# Reshaping a nanobody against GldH from Phocaeicola

A tryptophan, displayed on a strand, is the most distinctive residue of the site described here. It belongs to GldH, a gliding motility lipoprotein from Phocaeicola, and the binder facing it is a nanobody. No laboratory measurement underlies anything below: structures and outcomes alike are computed predictions.

Target sequence: MKNKWIFCLFSVLFGITGCRNSTVYHTYQPTTERGWLSKDTLYYALPTDILPNNFKLNIGIRHTELYPYKDIWVAVGCKENPAKKDTFHLYLTDQKGRWTSNTTGRLYQCNFDKGNLNLSSQDSTLYIIHLMSDSILTGIHDMGIRLSLPSRVNTEENKK

Starting nanobody: QVQLQESGGGLVQPGGSLRLSCAASGSISSLGVHGWYRQAPGKQREPVAISLDDDLTFYAEPVKGRFTISRDNAQNKVYLQMNSLKPEDTAVYYCWLQGDNDDDGSWGQGTQVTVSS

Structure prediction before any mutation:
């Protein structure tokens, strides 16, 4: 699949400048077949040529139907800067317990936009851990991090 | 066979502070991964603060900046300092230690925190 830049060219006729995002990193890391241990850290080595930058962060989750909860608590942080971390409460179901994502095959894929993430040139490794009370969390197949660059459109109205 | 006993709950006005303590006893060599959960009436038990065994700490968004988890390894105690309390912090607070494989871990009996004028 080519760079997302193609929709920028495709969009010129429609003027959708505010919808342009450029994905520069998109990687899933698997859990083990036995589950995701609470101490098992999933690491995401970033290419140095995208740093430093202010990215849009998206967290991806692919899970099976056997995941036992409606939600998951995770932390995302930077290995090189321990103060740079956040905790996220992510819902995989609606209030009635129905999965909110559609599946391809056995995996339900969820995506969560989590705002901006400022990384310096030394912040080359991100991580994800789960914060559920389970010592081994079952039903999560893999976890994804996607970093994209915001559009460079004019934003002087009310943005400052 | 680890037993956990919380203390320090009670009634407090909005904006006030409480310090919860959790004493761990029994067959324990270290605190390891531990934390605090809470359950308000009619709601699910939810994590409040989690500390890994290297003291990397994580907080639920509603309490970030107001609550601080800490520990005393010599006494096998875990603490939760709760500042700037709000009525929505009203809940039973549970101390938790992570268990082995497939185990939910050890839980205390809970201590009531009520934030009301």
């Amino acid at each position: 699949m080519k760079n997302k830049w193609i929709f920028c060219l495709f969009s010129v006729l429609f003027g959708i400048t505010g919808c342009r995002n450029s994905t520069v990193y998109h990687t899933y890391q698997p859990t083990t077949e036995r589950g995701w241990l609470s101490k098992d850290t999933l690491y995401y080595a970033l290419p140095t040529d995208i740093l430093p930058n202010n990215f849009k962060l998206n967290i991806g989750i692919r899970h099976t139907e056997l995941y036992p909860y409606k939600d998951i608590w995770v932390a995302v942080g930077c290995k090189e800067n321990p103060a740079k971390k956040d905790t996220f409460h992510l819902y995989l179901t609606d209030q009635k317990g129905r999965w909110t994502s559609n599946t391809t095959g056995r995996l339900y894929q969820c995506n969560f936009d989590k705002g901006n993430l400022n990384l310096s040139s030394q912040d080359s490794t991100l991580y994800i851990i789960h914060l559920m009370s389970d010592s081994i969390l079952t039903g999560i197949h893999d976890m994804g991090i996607r970093l994209s660059l915001p559009s460079r459109v004019n934003t002087e109205e009310n943005k400052k | 066979q680890v037993q956990l006993q919380e203390s320090g709950g009670g009634l407090v006005q909005p904006g006030g502070s409480l310090r919860l303590s959790c004493a761990a006893s029994g067959s324990i060599s270290s605190l390891g991964v531990h934390g605090w959960y809470r359950q308000a009436p009619g709601k699910q038990r939810e994590p409040v603060a989690i500390s890994l065994d290297d003291d990397l700490t994580f907080y639920a968004e509603p309490v970030k900046g107001r609550f601080t988890i800490s520990r005393d390894n010599a006494q096998n105690k875990v603490y939760l300092q709760m500042n700037s309390l709000k009525p929505e912090d009203t809940a039973v607070y549970y101390c938790w230690l992570q268990g082995d494989n497939d185990d939910d871990g050890s839980w205390g009996q809970g201590t009531q925190v009520t934030v009301s004028s």

Residues are numbered sequentially along each chain, not by an antibody scheme.

The tryptophan is W73 of the target. Near it on the strands lie A75, K85, D86, T87, Y127 and I129, a mixture of greasy and charged side chains. The surrounding loops add R34, S38, K39, L131 and S133, among others. In the starting model, the binder's P47 and A60 rested against W73, while F58, in CDR2, sat among A75, K85, I129 and L131. I50 touched L131, and L56 touched K85. At the edge, the binder's K64 formed a salt bridge with the target's D86. CDR3 contributed a hydrogen bond from Q98 to S38 and a backbone hydrogen bond from D100 to S135.

## L52I + Y59W

This candidate, with L52→I and Y59→W, was inferior by the score, so the starting nanobody remained the working design. Both positions are in CDR2. Beforehand, L52 only grazed the target's I129, and Y59 only grazed T87. The model gave no reliable placement for the new side chains, so their contacts cannot be read. Isoleucine is about as greasy as leucine, so lost hydrophobicity is an unlikely reason, and the pair leaves open which replacement did the harm.

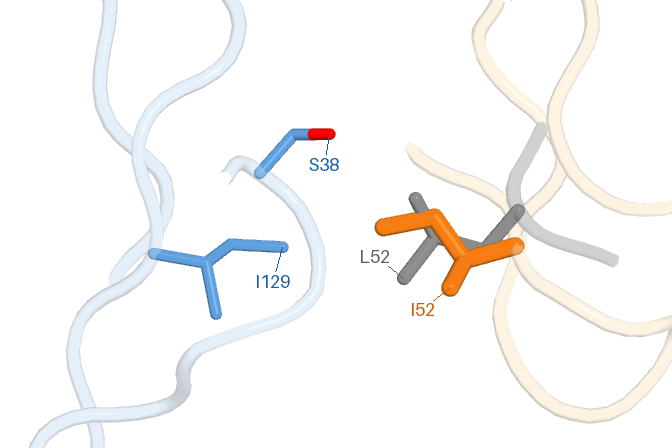
Close-up of L52→I near the target's S38 and I129, with the old side chain in gray, the new one in orange and target residues in blue. Each close-up shows one of several predicted models, with close polar atoms joined by dashes; a bond that most other predictions lack is treated as absent in the text.

## D103E

D103→E, in CDR3, was predicted to bind about as tightly as the working design, which stayed unchanged. D103 had lightly touched the target's S135; E103 made a backbone hydrogen bond to it. The replacement kept the negative charge and lengthened the side chain, which may be why so little changed. The added backbone bond brought no visible gain.

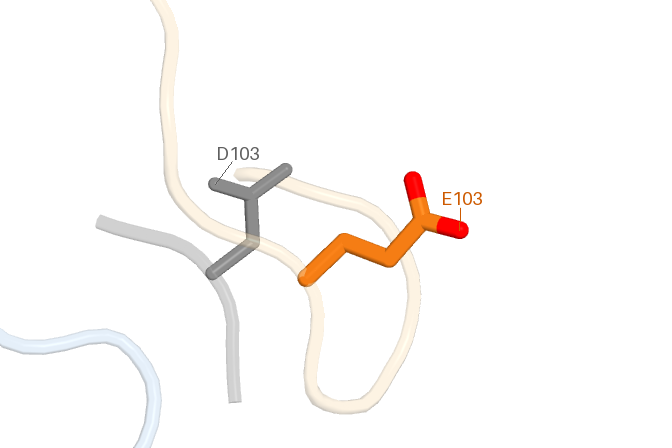
Close-up of D103→E, with the old binder laid onto the new pose and no target residue close enough to be drawn.

## L52M

L52→M was predicted to stabilize the complex, and it became the working design. Where L52 had only brushed I129 of the target, M52 lay firmly against it. Methionine's longer, flexible, nonpolar side chain probably suits this greasy neighbor. Elsewhere, the binder's Q44 gained a hydrogen bond to the target's D71, which may have contributed.

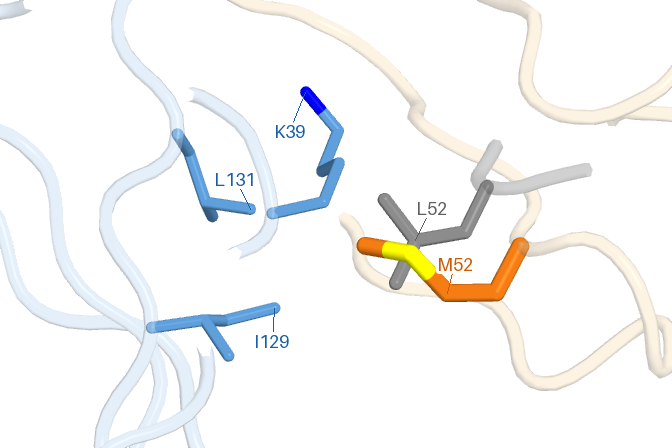
Close-up of L52→M with the target's K39, I129 and L131.

## T57I

T57→I was expected to hurt binding, and the working design kept its threonine. This CDR2 residue made a backbone hydrogen bond to the target's K85, and I57 still made it. The listed contacts therefore do not account for the loss. One possible reason is that isoleucine puts a purely greasy side chain, without threonine's hydroxyl, beside a charged lysine.

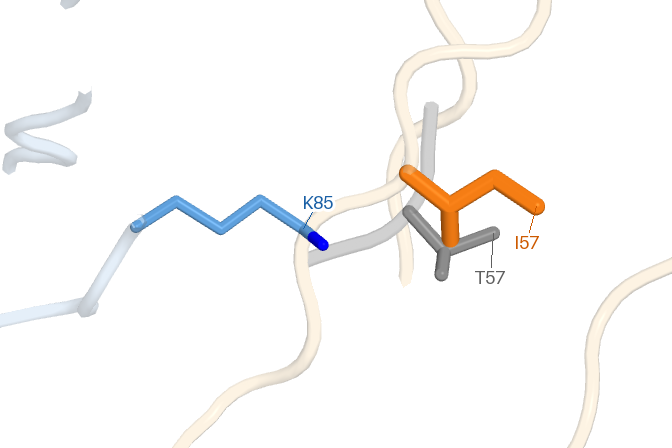
Close-up of T57→I with the target's K85.

## L56V

L56→V was predicted to bind more weakly than the working design and was not carried forward. In CDR2, L56 had rested against both P82 and K85 of the target; V56 kept only K85. Valine is shorter, so it probably covers less of the nonpolar surface. The hydrogen bond between the binder's Q44 and the target's D71 also disappeared.

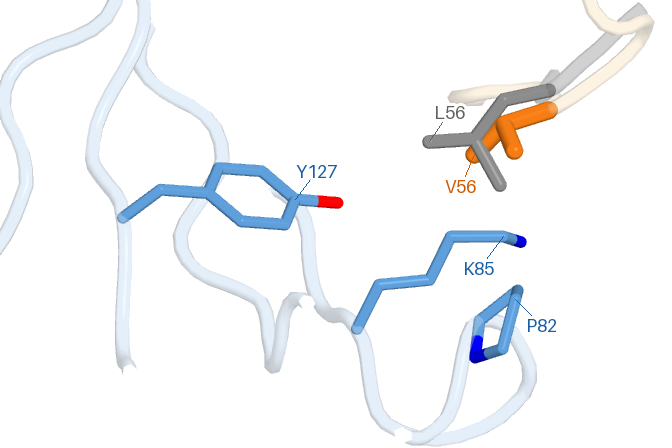
Close-up of L56→V with the target's P82, K85 and Y127.

## D103T

For D103→T, the score was essentially level with that of the working design, which again stayed as it was. Aspartate and threonine both made a backbone hydrogen bond to the target's S135. Because the side chain does not make that bond, losing its charge may have mattered little here. L56 lost its contact with K85, without a clear change in the prediction.

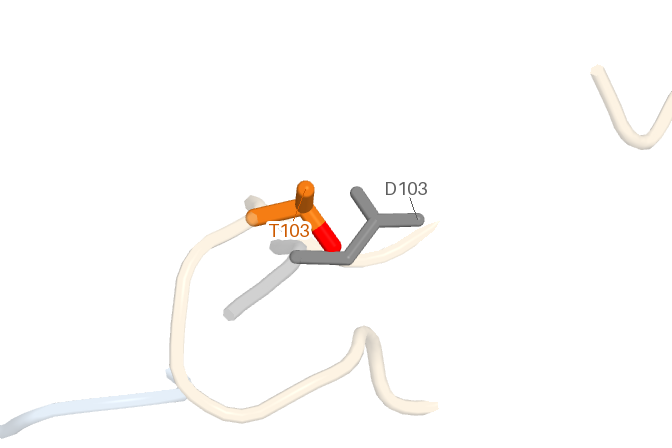
Close-up of D103→T, with no target residue close enough to be drawn.

## F58Y

F58→Y was predicted to destabilize the complex severely, so phenylalanine stayed in the working design. F58 sat in CDR2 against the target's A75, K85, Y127, I129 and L131. With tyrosine, the model found no trustworthy placement. The replacement keeps the aromatic ring but adds a hydroxyl, and that extra polarity is probably unwelcome among mostly nonpolar neighbors.

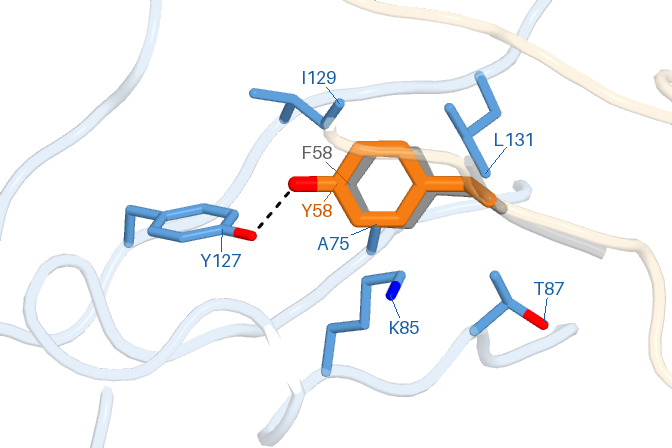
Close-up of F58→Y with the target's A75, K85, T87, Y127, I129 and L131.

## I50L

I50→L was far inferior by the score, and the working design kept isoleucine. This CDR2 side chain rested against the target's L131; after the replacement, its position could not be modelled reliably. Leucine and isoleucine have the same atoms in a different branching pattern, so shape, rather than greasiness, is the likelier issue.

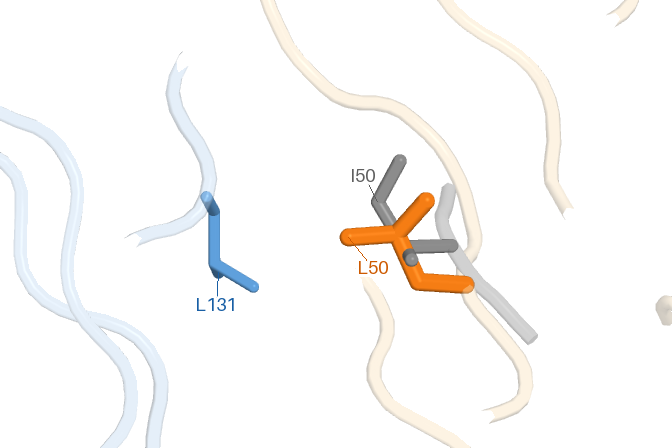
Close-up of I50→L with the target's L131.

## F58Y + D103Y

Joining F58→Y with D103→Y gave a candidate predicted to bind far more weakly, and the working design did not change. F58 again lost its dependable place against A75, K85, Y127, I129 and L131. The placement of Y103 was equally uncertain, where D103 had made a backbone hydrogen bond to S135. Since F58→Y alone had already been severely damaging, this result says little about tyrosine at 103.

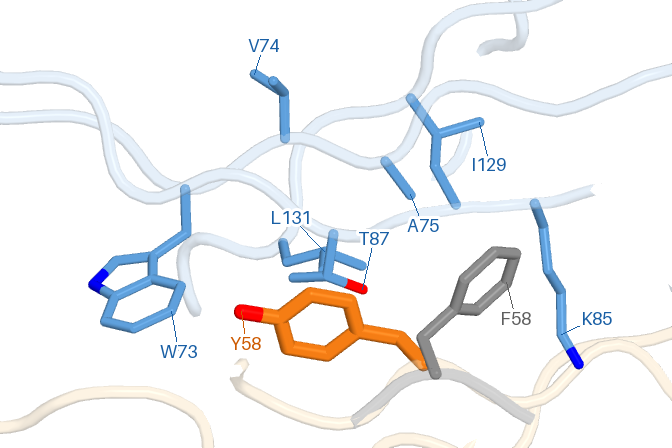
Close-up of F58→Y, with the variant laid onto the earlier design's pose, near the target's W73, V74, A75, K85, T87, I129 and L131.

## V33R

V33→R, in CDR1, was predicted to stabilize the complex by a large margin and became the working design. V33 had no lasting contact with the target. R33 rested against S38, and its side chain formed hydrogen bonds to the backbone of S38 and H130. A long, polar arginine can plausibly use this surface in a way that a short, greasy valine cannot.

CDR3 gained contacts too. The binder's D102 formed a salt bridge with the target's K39 and a backbone hydrogen bond to S135, while the D104 side chain bonded to the backbone of S135. The bond between Q44 and the target's D71 was lost.

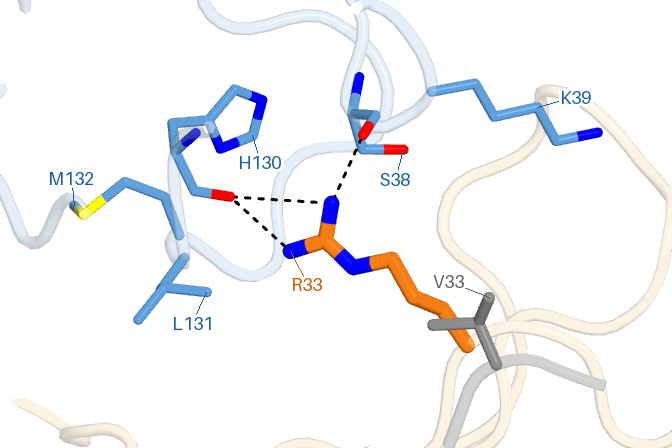
Close-up of V33→R with the target's S38, K39, H130, L131 and M132.

## M52L + D53T

M52→L plus D53→T was superior by the score, and both replacements entered the working design. This returned position 52 to leucine, which now rested against the target's I129 as methionine had. Neither D53 nor T53 had a lasting contact with the target. Elsewhere, the binder's D102 gained a salt bridge with R34. The contacts at the changed positions do not explain the gain, and the pair does not show which replacement produced it.

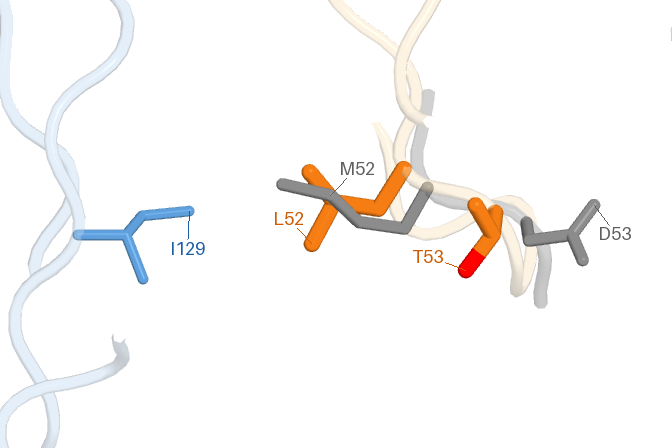
Close-up of M52→L and D53→T with the target's I129.

## Y59F

Y59→F was predicted to make no real difference to binding, so the working design kept tyrosine. Y59 had only skimmed the target's T87, whereas F59 made a backbone hydrogen bond to it. The replacement removes a hydroxyl and keeps the ring, suggesting that the hydroxyl matters little here.

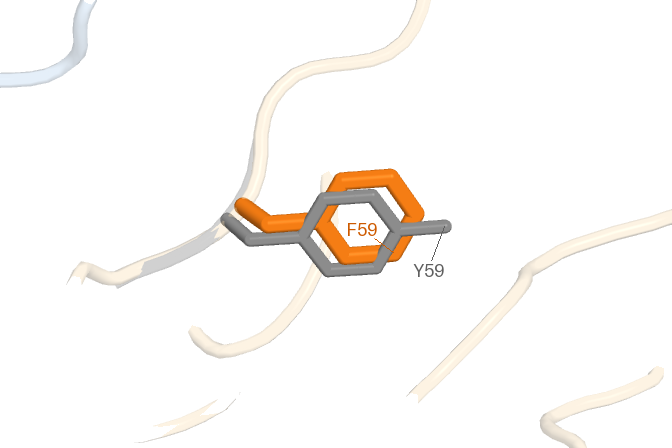
Close-up of Y59→F, with no target residue close enough to be drawn.

## T57G + F58R

With T57→G and F58→R together, the candidate was expected to hurt binding badly, and the working design was retained. T57 had made a backbone hydrogen bond to K85, and F58 had rested against A75, K85, I129 and L131. Neither new residue could be placed dependably. Arginine brings a positive charge close to the target's lysine and into greasy surroundings, a likely problem, although the glycine's share cannot be separated.

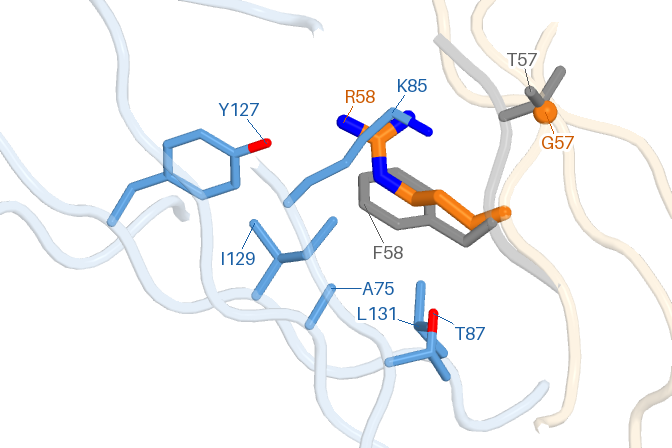
Close-up of F58→R and T57→G, with the variant laid onto the earlier design's pose, near the target's A75, K85, T87, Y127, I129 and L131.

## G99D + D104N

G99→D plus D104→N was predicted to bind more tightly, and this CDR3 pair was carried into the working design. Position 99 had no lasting contact before or after. D104 had hydrogen bonds to S135 but also sat near the target's D134, another negative charge. N104 merely grazed S135. Removing that repulsion may have helped, though the pair does not isolate the effect.

The binder also shifted. R33 kept its side-chain hydrogen bond to the backbone of S38, gained one to the backbone of K39 and lay against K39, while giving up H130. Q44 now touched Y69, and F58 no longer reached L131.

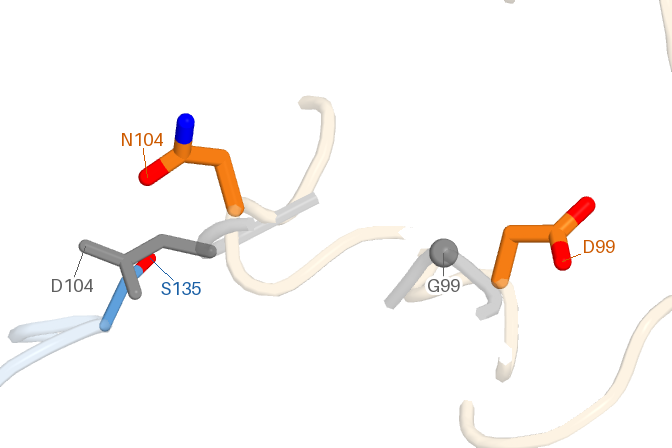
Close-up of D104→N and G99→D, with the old binder laid onto the new pose, near the target's S135.

## R33Q + Q98A

R33→Q with Q98→A was far inferior by the score, leaving the working design intact. R33 had bonded to the backbone of S38 and K39 and rested against K39; Q33 only skimmed both. Q98 had a hydrogen bond to S38, and A98 had no lasting contact. Glutamine is shorter and uncharged, and alanine cannot replace a polar side chain's hydrogen bond, so both changes may have contributed. G105 also lost its backbone bond to S135, while E46 came to rest against W73.

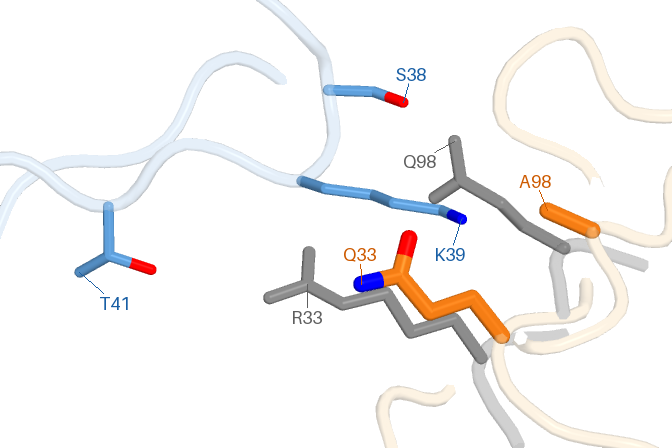
Close-up of R33→Q and Q98→A with the target's S38, K39 and T41.

## The resulting nanobody

The best design was the one carrying V33→R, D53→T, G99→D and D104→N relative to the start, with leucine back at position 52. It was predicted to bind far more tightly than the starting nanobody, and its interface was modelled with confidence.

Final nanobody: QVQLQESGGGLVQPGGSLRLSCAASGSISSLGRHGWYRQAPGKQREPVAISLTDDLTFYAEPVKGRFTISRDNAQNKVYLQMNSLKPEDTAVYYCWLQDDNDDNGSWGQGTQVTVSS

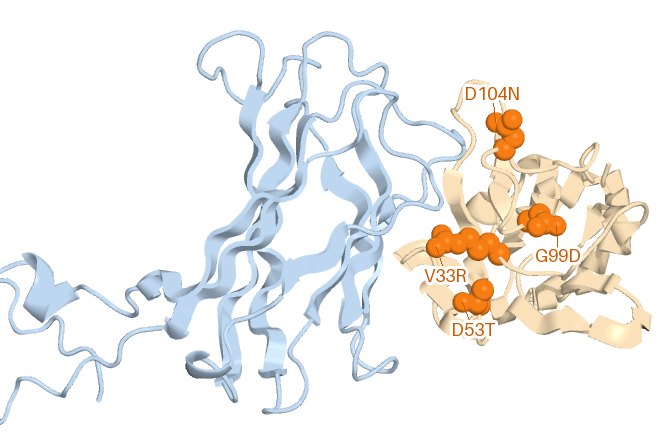
The whole final complex, with the target in pale blue, the binder in pale orange and the side chains that differ from the start as orange spheres.

## What this target wants from a binder

The predictions favor a greasy CDR2 core with specific shapes: phenylalanine at 58 against A75, K85 and Y127, isoleucine at 50 against L131, and leucine at 56 against P82 and K85. Tyrosine at 58, leucine at 50 and valine at 56 are best avoided. At 52, both methionine and leucine appeared in improved designs; isoleucine is doubtful, having been tried only alongside Y59→W. Threonine is favored over isoleucine at 57, while 59 accepts tyrosine or phenylalanine.

Toward S38 and K39, a long, positively charged arginine at 33 is strongly favored over valine. Glutamine at 98 looks useful, but its loss was tested only together with that of R33.

In CDR3, negative charge seems best aimed at the target's R34 and K39 and kept away from D134. In the final model, D103 forms salt bridges with R34 and K39. Its earlier tolerance of glutamate and threonine predates that arrangement and may no longer hold. Asparagine at 104 is a reasonable choice, with the credit shared with G99→D.

Finally, P47 and A60 against W73, and K64 paired with D86, recur from the first model to the last. They were never varied, so keeping them is a cautious choice, not a tested rule.